# Designing a nanobody against Kirola

The target is Kirola, from Asteroideae: MALVGKRVAQIDTKCNRDAFHRLLRYNPYDLCNVAPAHIQGCELHEGEWGAVGSILKWNWLVDGQPQHTKELIEFADENNKSITFRVLEGEIMQIYKRIAANVRADQNGENCLVTWTVEYEKINEDVPDPDSIIDFAYNLTKDIETHHLK

The starting nanobody (VHH), numbered sequentially rather than by an antibody scheme, is: QVQLVESGGGSVQAGGSLRLSCAASGKSTSFFYLGWFRQAPGKEREGVAALNKLDGSTYYADSVKGRFTVSLDNAKNTVYLQMNSLKPEDTALYYCAASNIYVDGDKFGPRHVYWGQGTQVTVSA

This is the structural model for those sequences.
Amino acid sequence: MALVGKRVAQIDTKCNRDAFHRLLRYNPYDLCNVAPAHIQGCELHEGEWGAVGSILKWNWLVDGQPQHTKELIEFADENNKSITFRVLEGEIMQIYKRIAANVRADQNGENCLVTWTVEYEKINEDVPDPDSIIDFAYNLTKDIETHHLK
Amino acid sequence: QVQLVESGGGSVQAGGSLRLSCAASGKSTSFFYLGWFRQAPGKEREGVAALNKLDGSTYYADSVKGRFTVSLDNAKNTVYLQMNSLKPEDTALYYCAASNIYVDGDKFGPRHVYWGQGTQVTVSA
């Protein structure tokens, strides 16, 4: 379908691969301290922290617009340091019929290659591609990097 | 901090060649996007050539395809633009650009880019 799409961003970072994944998967409630400009909170709505099938409540900010989403951990892989968050509810669902983000961390020499994959279906052709979500992902990733290098 | 220093610009007759260089310096100079842009007087900056270091892909503006080649020397942290068969319309200030983010579909419009100061290329008829 012309409305279904994907955006992939790859980011070179000095992050620790395991610490990056652990923060997003097991300790996302700490992100408000790590990246306060972008994440204001994360609460466990259902299930257990880090478990596939759990549902998280996120308060986040993109382009100055507050977002309140419920997101399912749809997939996680400890070996590949990969996790997928699928949006179940939130303001973003007014323009996207479906949207999910996968993030994985790979060793790249002395660096860590962080790959965000945003998969989406727009409600109609007037909806822009989710470039703002990609920018959010980049800024979040760089804030995590800055925090970890302290 | 990352610094990009362009060199190799100059004046040349139509049909001639120039090779531009862009040396990257500073801590953490690993880049996924390396590109060249140009700006002619009274025009907007436009993408010329780009290289994705992660997969080796190269991209060229239609106006320069077959004439320009972008390449990278990892050992020297230097990206090159070989410009052959130059035309008067190639006259512009040429900028080097680098980014540690690559986004699928952003051939000439990368985000969070480091820019050089530019090097002038002038092609006489």

All structures and binding effects described here are computed estimates that only experiments could confirm.

## The helix and strand contacts

The first candidate changes R to F at position 111, in CDR3, and is predicted to be very harmful. The binder's R111 forms salt bridges with D131 and D135 on a target helix and rests against D131, although it also lies near the like charge of target R7. With F111, the complex cannot be modelled with confidence. A neutral ring cannot pair with two acids, which probably accounts for the loss.

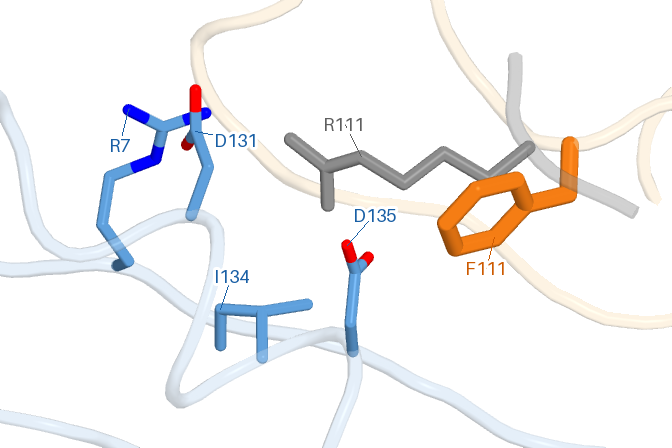
R to F at position 111 beside target R7, D131, I134 and D135, with the old side chain in gray, the new one in orange and target residues in blue. In every panel, a dashed line is a polar contact in that particular model; the description keeps to bonds found in a majority of the models.

The next candidate combines F to Y at position 32, in CDR1, with D to G at position 104, in CDR3. The pair is computed to be strongly unfavorable. In the template, still the starting design, F32 lies against target Q10, I11, D12 and L113, while D104 makes hydrogen bonds to R7 and the backbone of V8. No reliable binding geometry emerges for the candidate. The added hydroxyl may fit poorly, or glycine may loosen the loop, but neither substitution can be blamed individually.

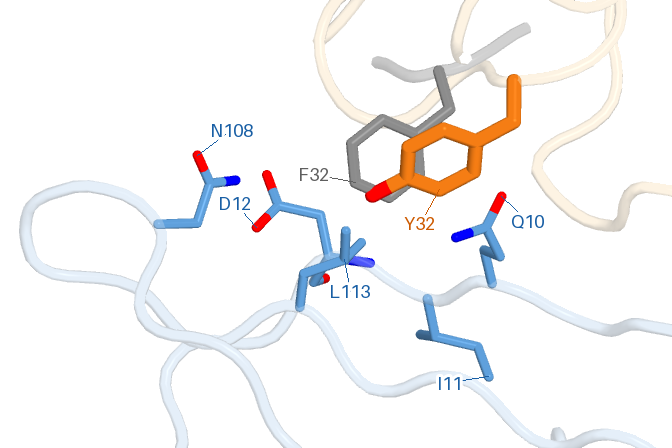
F to Y at position 32, with target Q10, I11, D12, N108 and L113.

Changing F to L at position 32 gives a candidate that is superior by the score. Leucine still sits against target Q10, I11 and D12 but no longer reaches L113, and binder V103 loses touch with target I134. Lost contacts do not explain a gain, though a smaller nonpolar side chain may settle more easily against this strand. L32 joins the template.

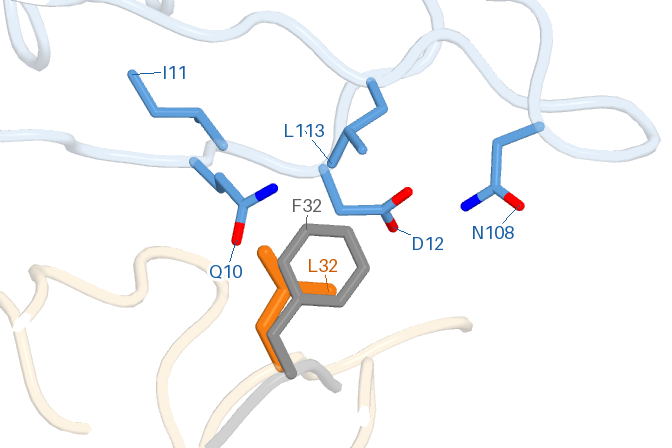
F to L at position 32, with target Q10, I11, D12, N108 and L113.

A substitution of K to Y at position 107, in CDR3, is predicted to be helpful. Neither residue touches the target consistently. Elsewhere, binder V103 loses its contact with target A9, and binder R111 is no longer close to target R7. Separating those two positive charges could help, but any such effect is indirect and the cause remains uncertain. Y107 is carried forward.

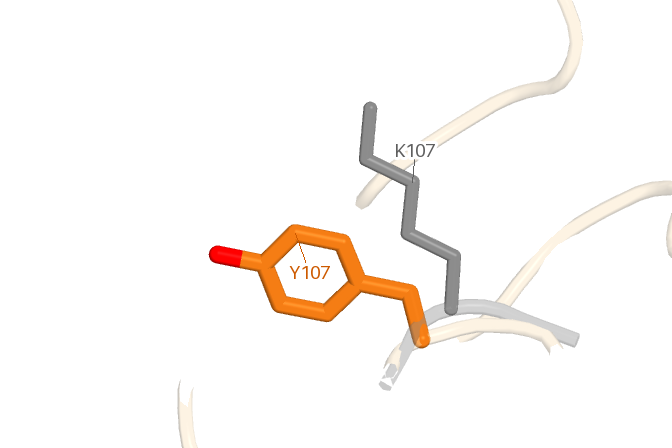
K to Y at position 107, with no target residue near enough to be drawn.

With L to Q at position 32, the candidate is far inferior by the score. Glutamine lies against target I11, D12 and L113, trading leucine's contact with Q10 for one with L113. Its amide gains no hydrogen bond to the target, so the likely cost is a polar group shielded from water without a partner. The template keeps L32.

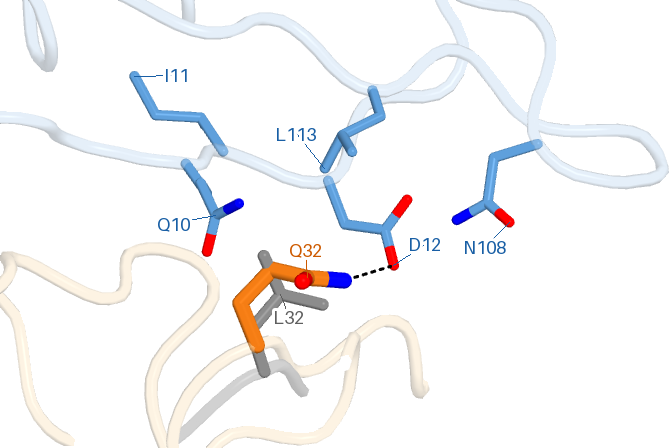
L to Q at position 32, with target Q10, I11, D12, N108 and L113.

## CDR3 along the target strand

Replacing N with G at position 100 is computed to be favorable. In the template, N100 forms a backbone hydrogen bond with target D12 and both hydrogen bonds to and leans on Y138. Glycine only grazes Q10, I11, D12 and Y138, while binder H112 gains a contact with target D135. Removing the side chain may let the loop sit more comfortably against the helix, at the price of those hydrogen bonds. G100 enters the template.

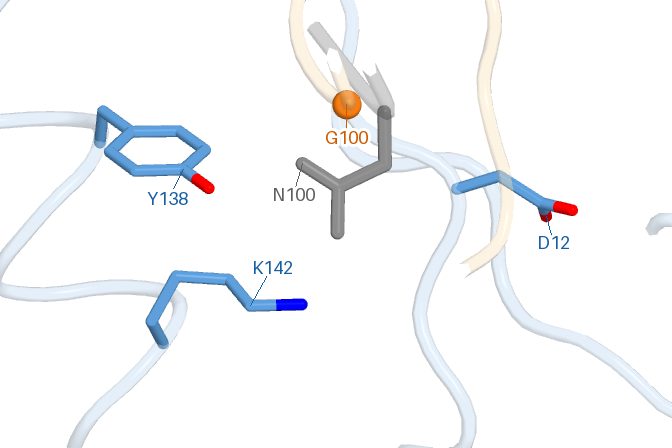
N to G at position 100, with target D12, Y138 and K142.

Two CDR3 substitutions come together next, Y to W at position 102 and D to N at position 104, and they are predicted to be helpful. Both positions retain their backbone hydrogen bonds, 102 with target Q10 and 104 with target V8. N104 also packs against V8, and a neutral amide may suit that nonpolar neighbor better than a charged carboxylate. The benefit cannot be divided between the substitutions, and the template takes both.

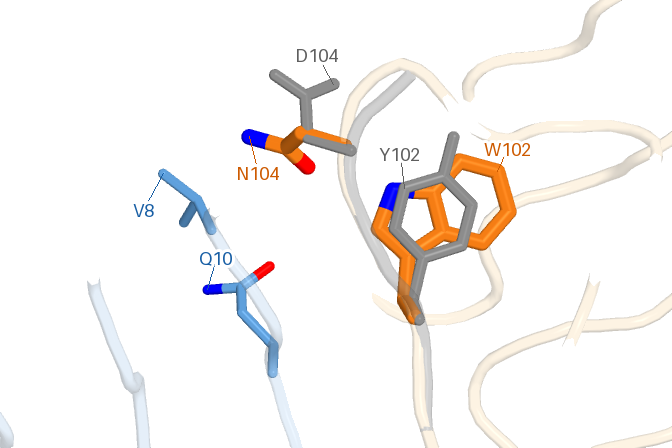
Y to W at position 102 and D to N at position 104, with target V8 and Q10.

Going from W to T at position 102 is computed to be very unfavorable. The backbone bond to target Q10 survives, and binder N104 even gains a hydrogen bond to the backbone of target V8. However, binder R111 loses both its packing and its salt bridge with target D131. A large aromatic residue at 102, whether tyrosine or tryptophan, may support the loop shape that positions R111. W102 stays.

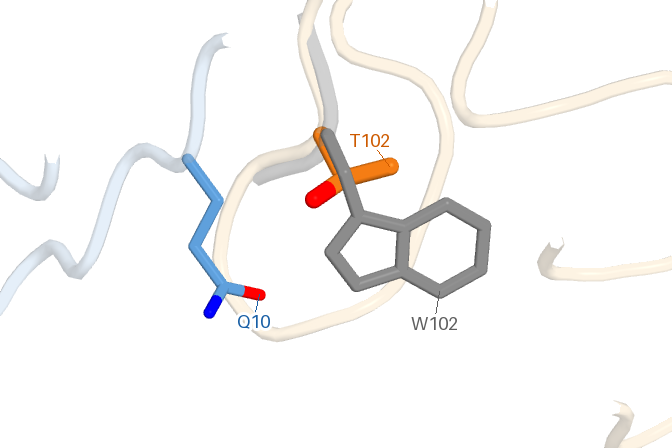
W to T at position 102, with target Q10.

## The target's acidic residues

The substitution of R to F at position 111, now made on the current template, is inferior by the score. This time the ring can be placed, lying against target D131 and I134, but the salt bridges to D131 and D135 are gone. The new nonpolar contact with I134 apparently cannot make up for the lost charge pairing, and R111 is retained.

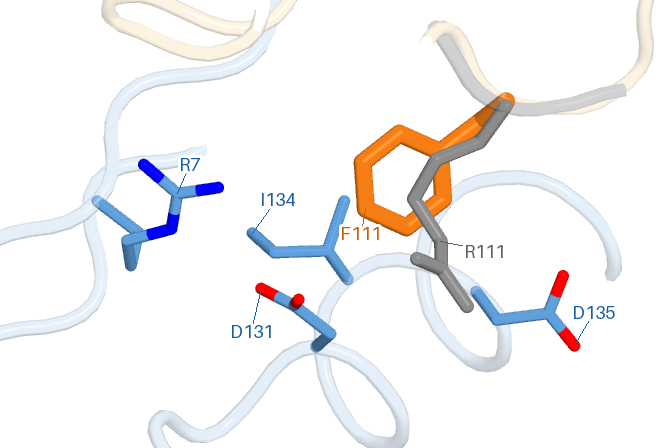
R to F at position 111, with target R7, D131, I134 and D135.

Another candidate pairs S to G at position 30, in CDR1, with R to Q at position 111, and is predicted to be harmful. Binder S30 rests on target D12 and hydrogen bonds to it, whereas glycine hardly reaches it. Q111 offers a hydrogen bond to the backbone of target D131 in place of arginine's salt bridges. Each substitution removes a partner for an acidic side chain, so either or both could be responsible. Neither is kept.

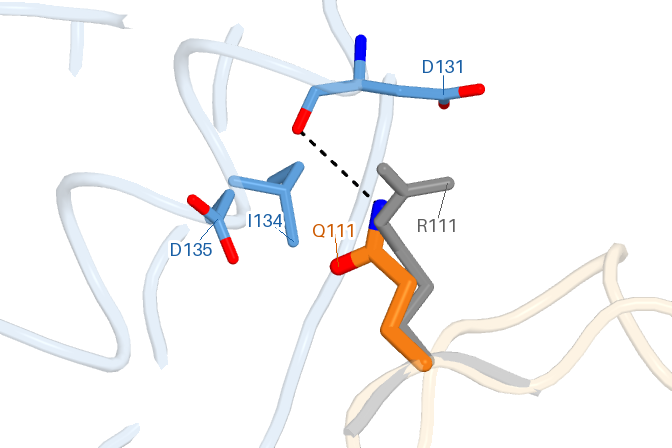
R to Q at position 111, with target D131, I134 and D135.

## CDR1 against Q10, I11 and D12

Changing L to N at position 32 is computed to be unfavorable. Asparagine makes a hydrogen bond to the backbone of target Q10 but gives up leucine's packing on Q10, I11 and D12. Together with the glutamine result, this suggests that the site values nonpolar bulk over an amide, even one that finds a partner. L32 remains in the template.

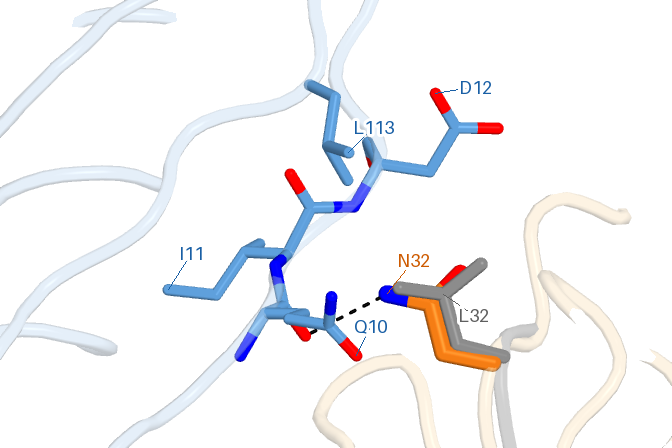
L to N at position 32, with target Q10, I11, D12 and L113.

The substitution of L to I at position 32 is predicted to be harmless, though it brings no clear gain. Isoleucine rests only on target Q10. Meanwhile, binder N52 gains a hydrogen bond to Q10, and binder D106 is no longer near the like charge of target D131. These shifts may offset the reduced packing, and the result fits a preference for a medium-sized aliphatic residue. The template is unchanged.

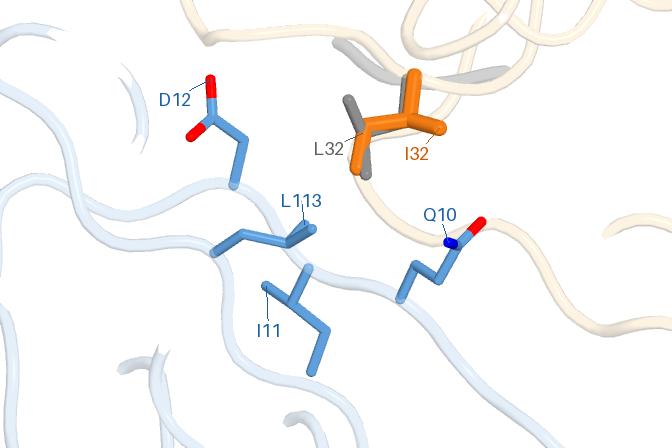
L to I at position 32, with target Q10, I11, D12 and L113.

## CDR3 between strand and helix

A candidate with I to S at position 101 is far inferior by the score. Binder I101 bridges A9 and I11 on the target strand and Y138 on the helix. With serine, the prediction finds no dependable arrangement of the complex. A small polar side chain probably leaves this hydrophobic site unfilled, and I101 is kept.

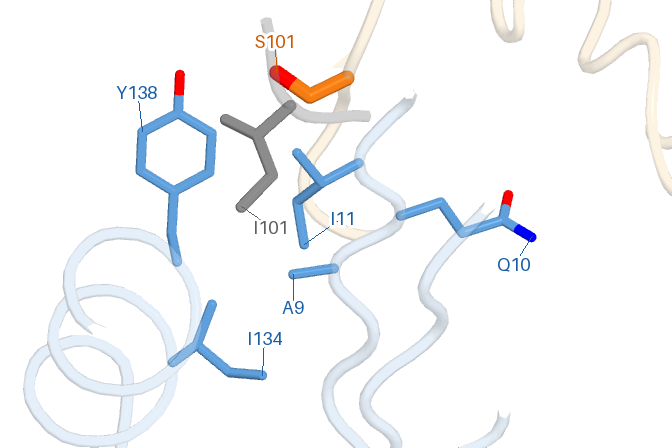
I to S at position 101, with target A9, Q10, I11, I134 and Y138.

Substituting I to F at position 101 is predicted to be very harmful. The ring keeps the contacts with target A9, I11 and Y138 and adds I134. Binder L32 also reaches target L113, and binder G100 gains a backbone hydrogen bond with target D12. On the helix, however, binder R111 stops packing on D131 and binder H112 loses its hydrogen bond to D135. The larger residue seems to disturb its neighbors' fit, so size appears to matter here as well as hydrophobicity. The template retains I101.

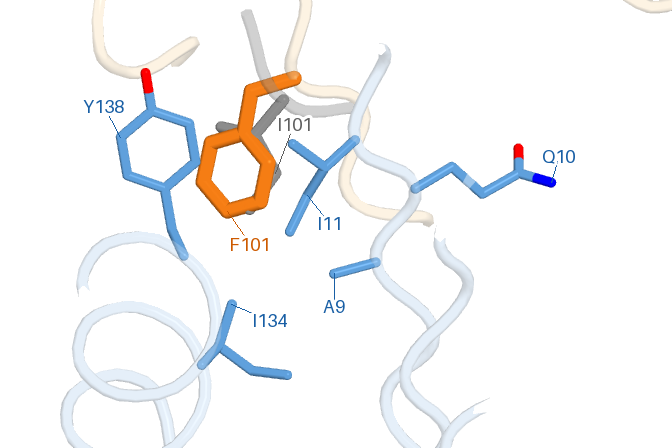
I to F at position 101, with target A9, Q10, I11, I134 and Y138.

Changing R to V at position 111 is computed to be unfavorable. Valine merely brushes target D135 and forms neither of arginine's salt bridges. Binder D106 also loses its salt bridge with target R7, although it escapes the like charge of D131. As with the other replacements here, the missing positive charge is the likely problem, and R111 stays.

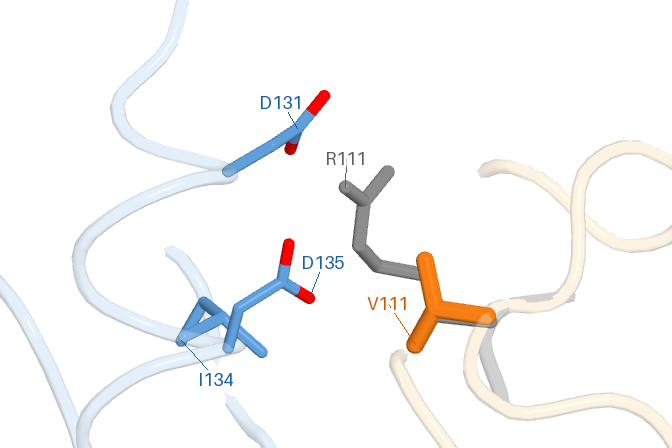
R to V at position 111, with target D131, I134 and D135.

## What Kirola favors in a binder

The best design overall carries F to L at position 32, N to G at 100, Y to W at 102, D to N at 104 and K to Y at 107. It is far superior to the start by the score, and its interface is predicted with confidence.

Its sequence is: QVQLVESGGGSVQAGGSLRLSCAASGKSTSFLYLGWFRQAPGKEREGVAALNKLDGSTYYADSVKGRFTVSLDNAKNTVYLQMNSLKPEDTALYYCAASGIWVNGDYFGPRHVYWGQGTQVTVSA

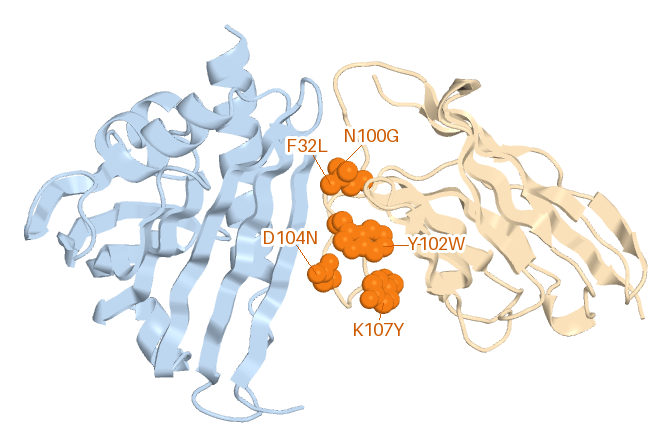
The whole final complex, with the target in pale blue, the binder in pale orange and side chains that differ from the start as orange spheres.

The predictions favor a binder that engages both the target strand from R7 to D12 and the helix bearing D131, D135 and Y138. Between them, binder position 101 suits isoleucine, while serine and phenylalanine both fare very poorly. Position 111 suits arginine, whose length and charge serve both helix aspartates, and is best not made neutral. Binder H112 adds contacts with D135 and Y138.

Along the strand, the predictions favor leucine or isoleucine at binder position 32 and disfavor amides there. Positions 102 and 104 pair with the target backbone, with an aromatic residue preferred to threonine at 102 and asparagine favored at 104 only as tested alongside W102. Glycine at 100 and tyrosine at 107 appear to help indirectly. Binder S30, L54 and D106 also contact the target, though none is tested alone. Throughout, extra contacts are not expected to pay when they come at the expense of the binder's hold on D131 and D135.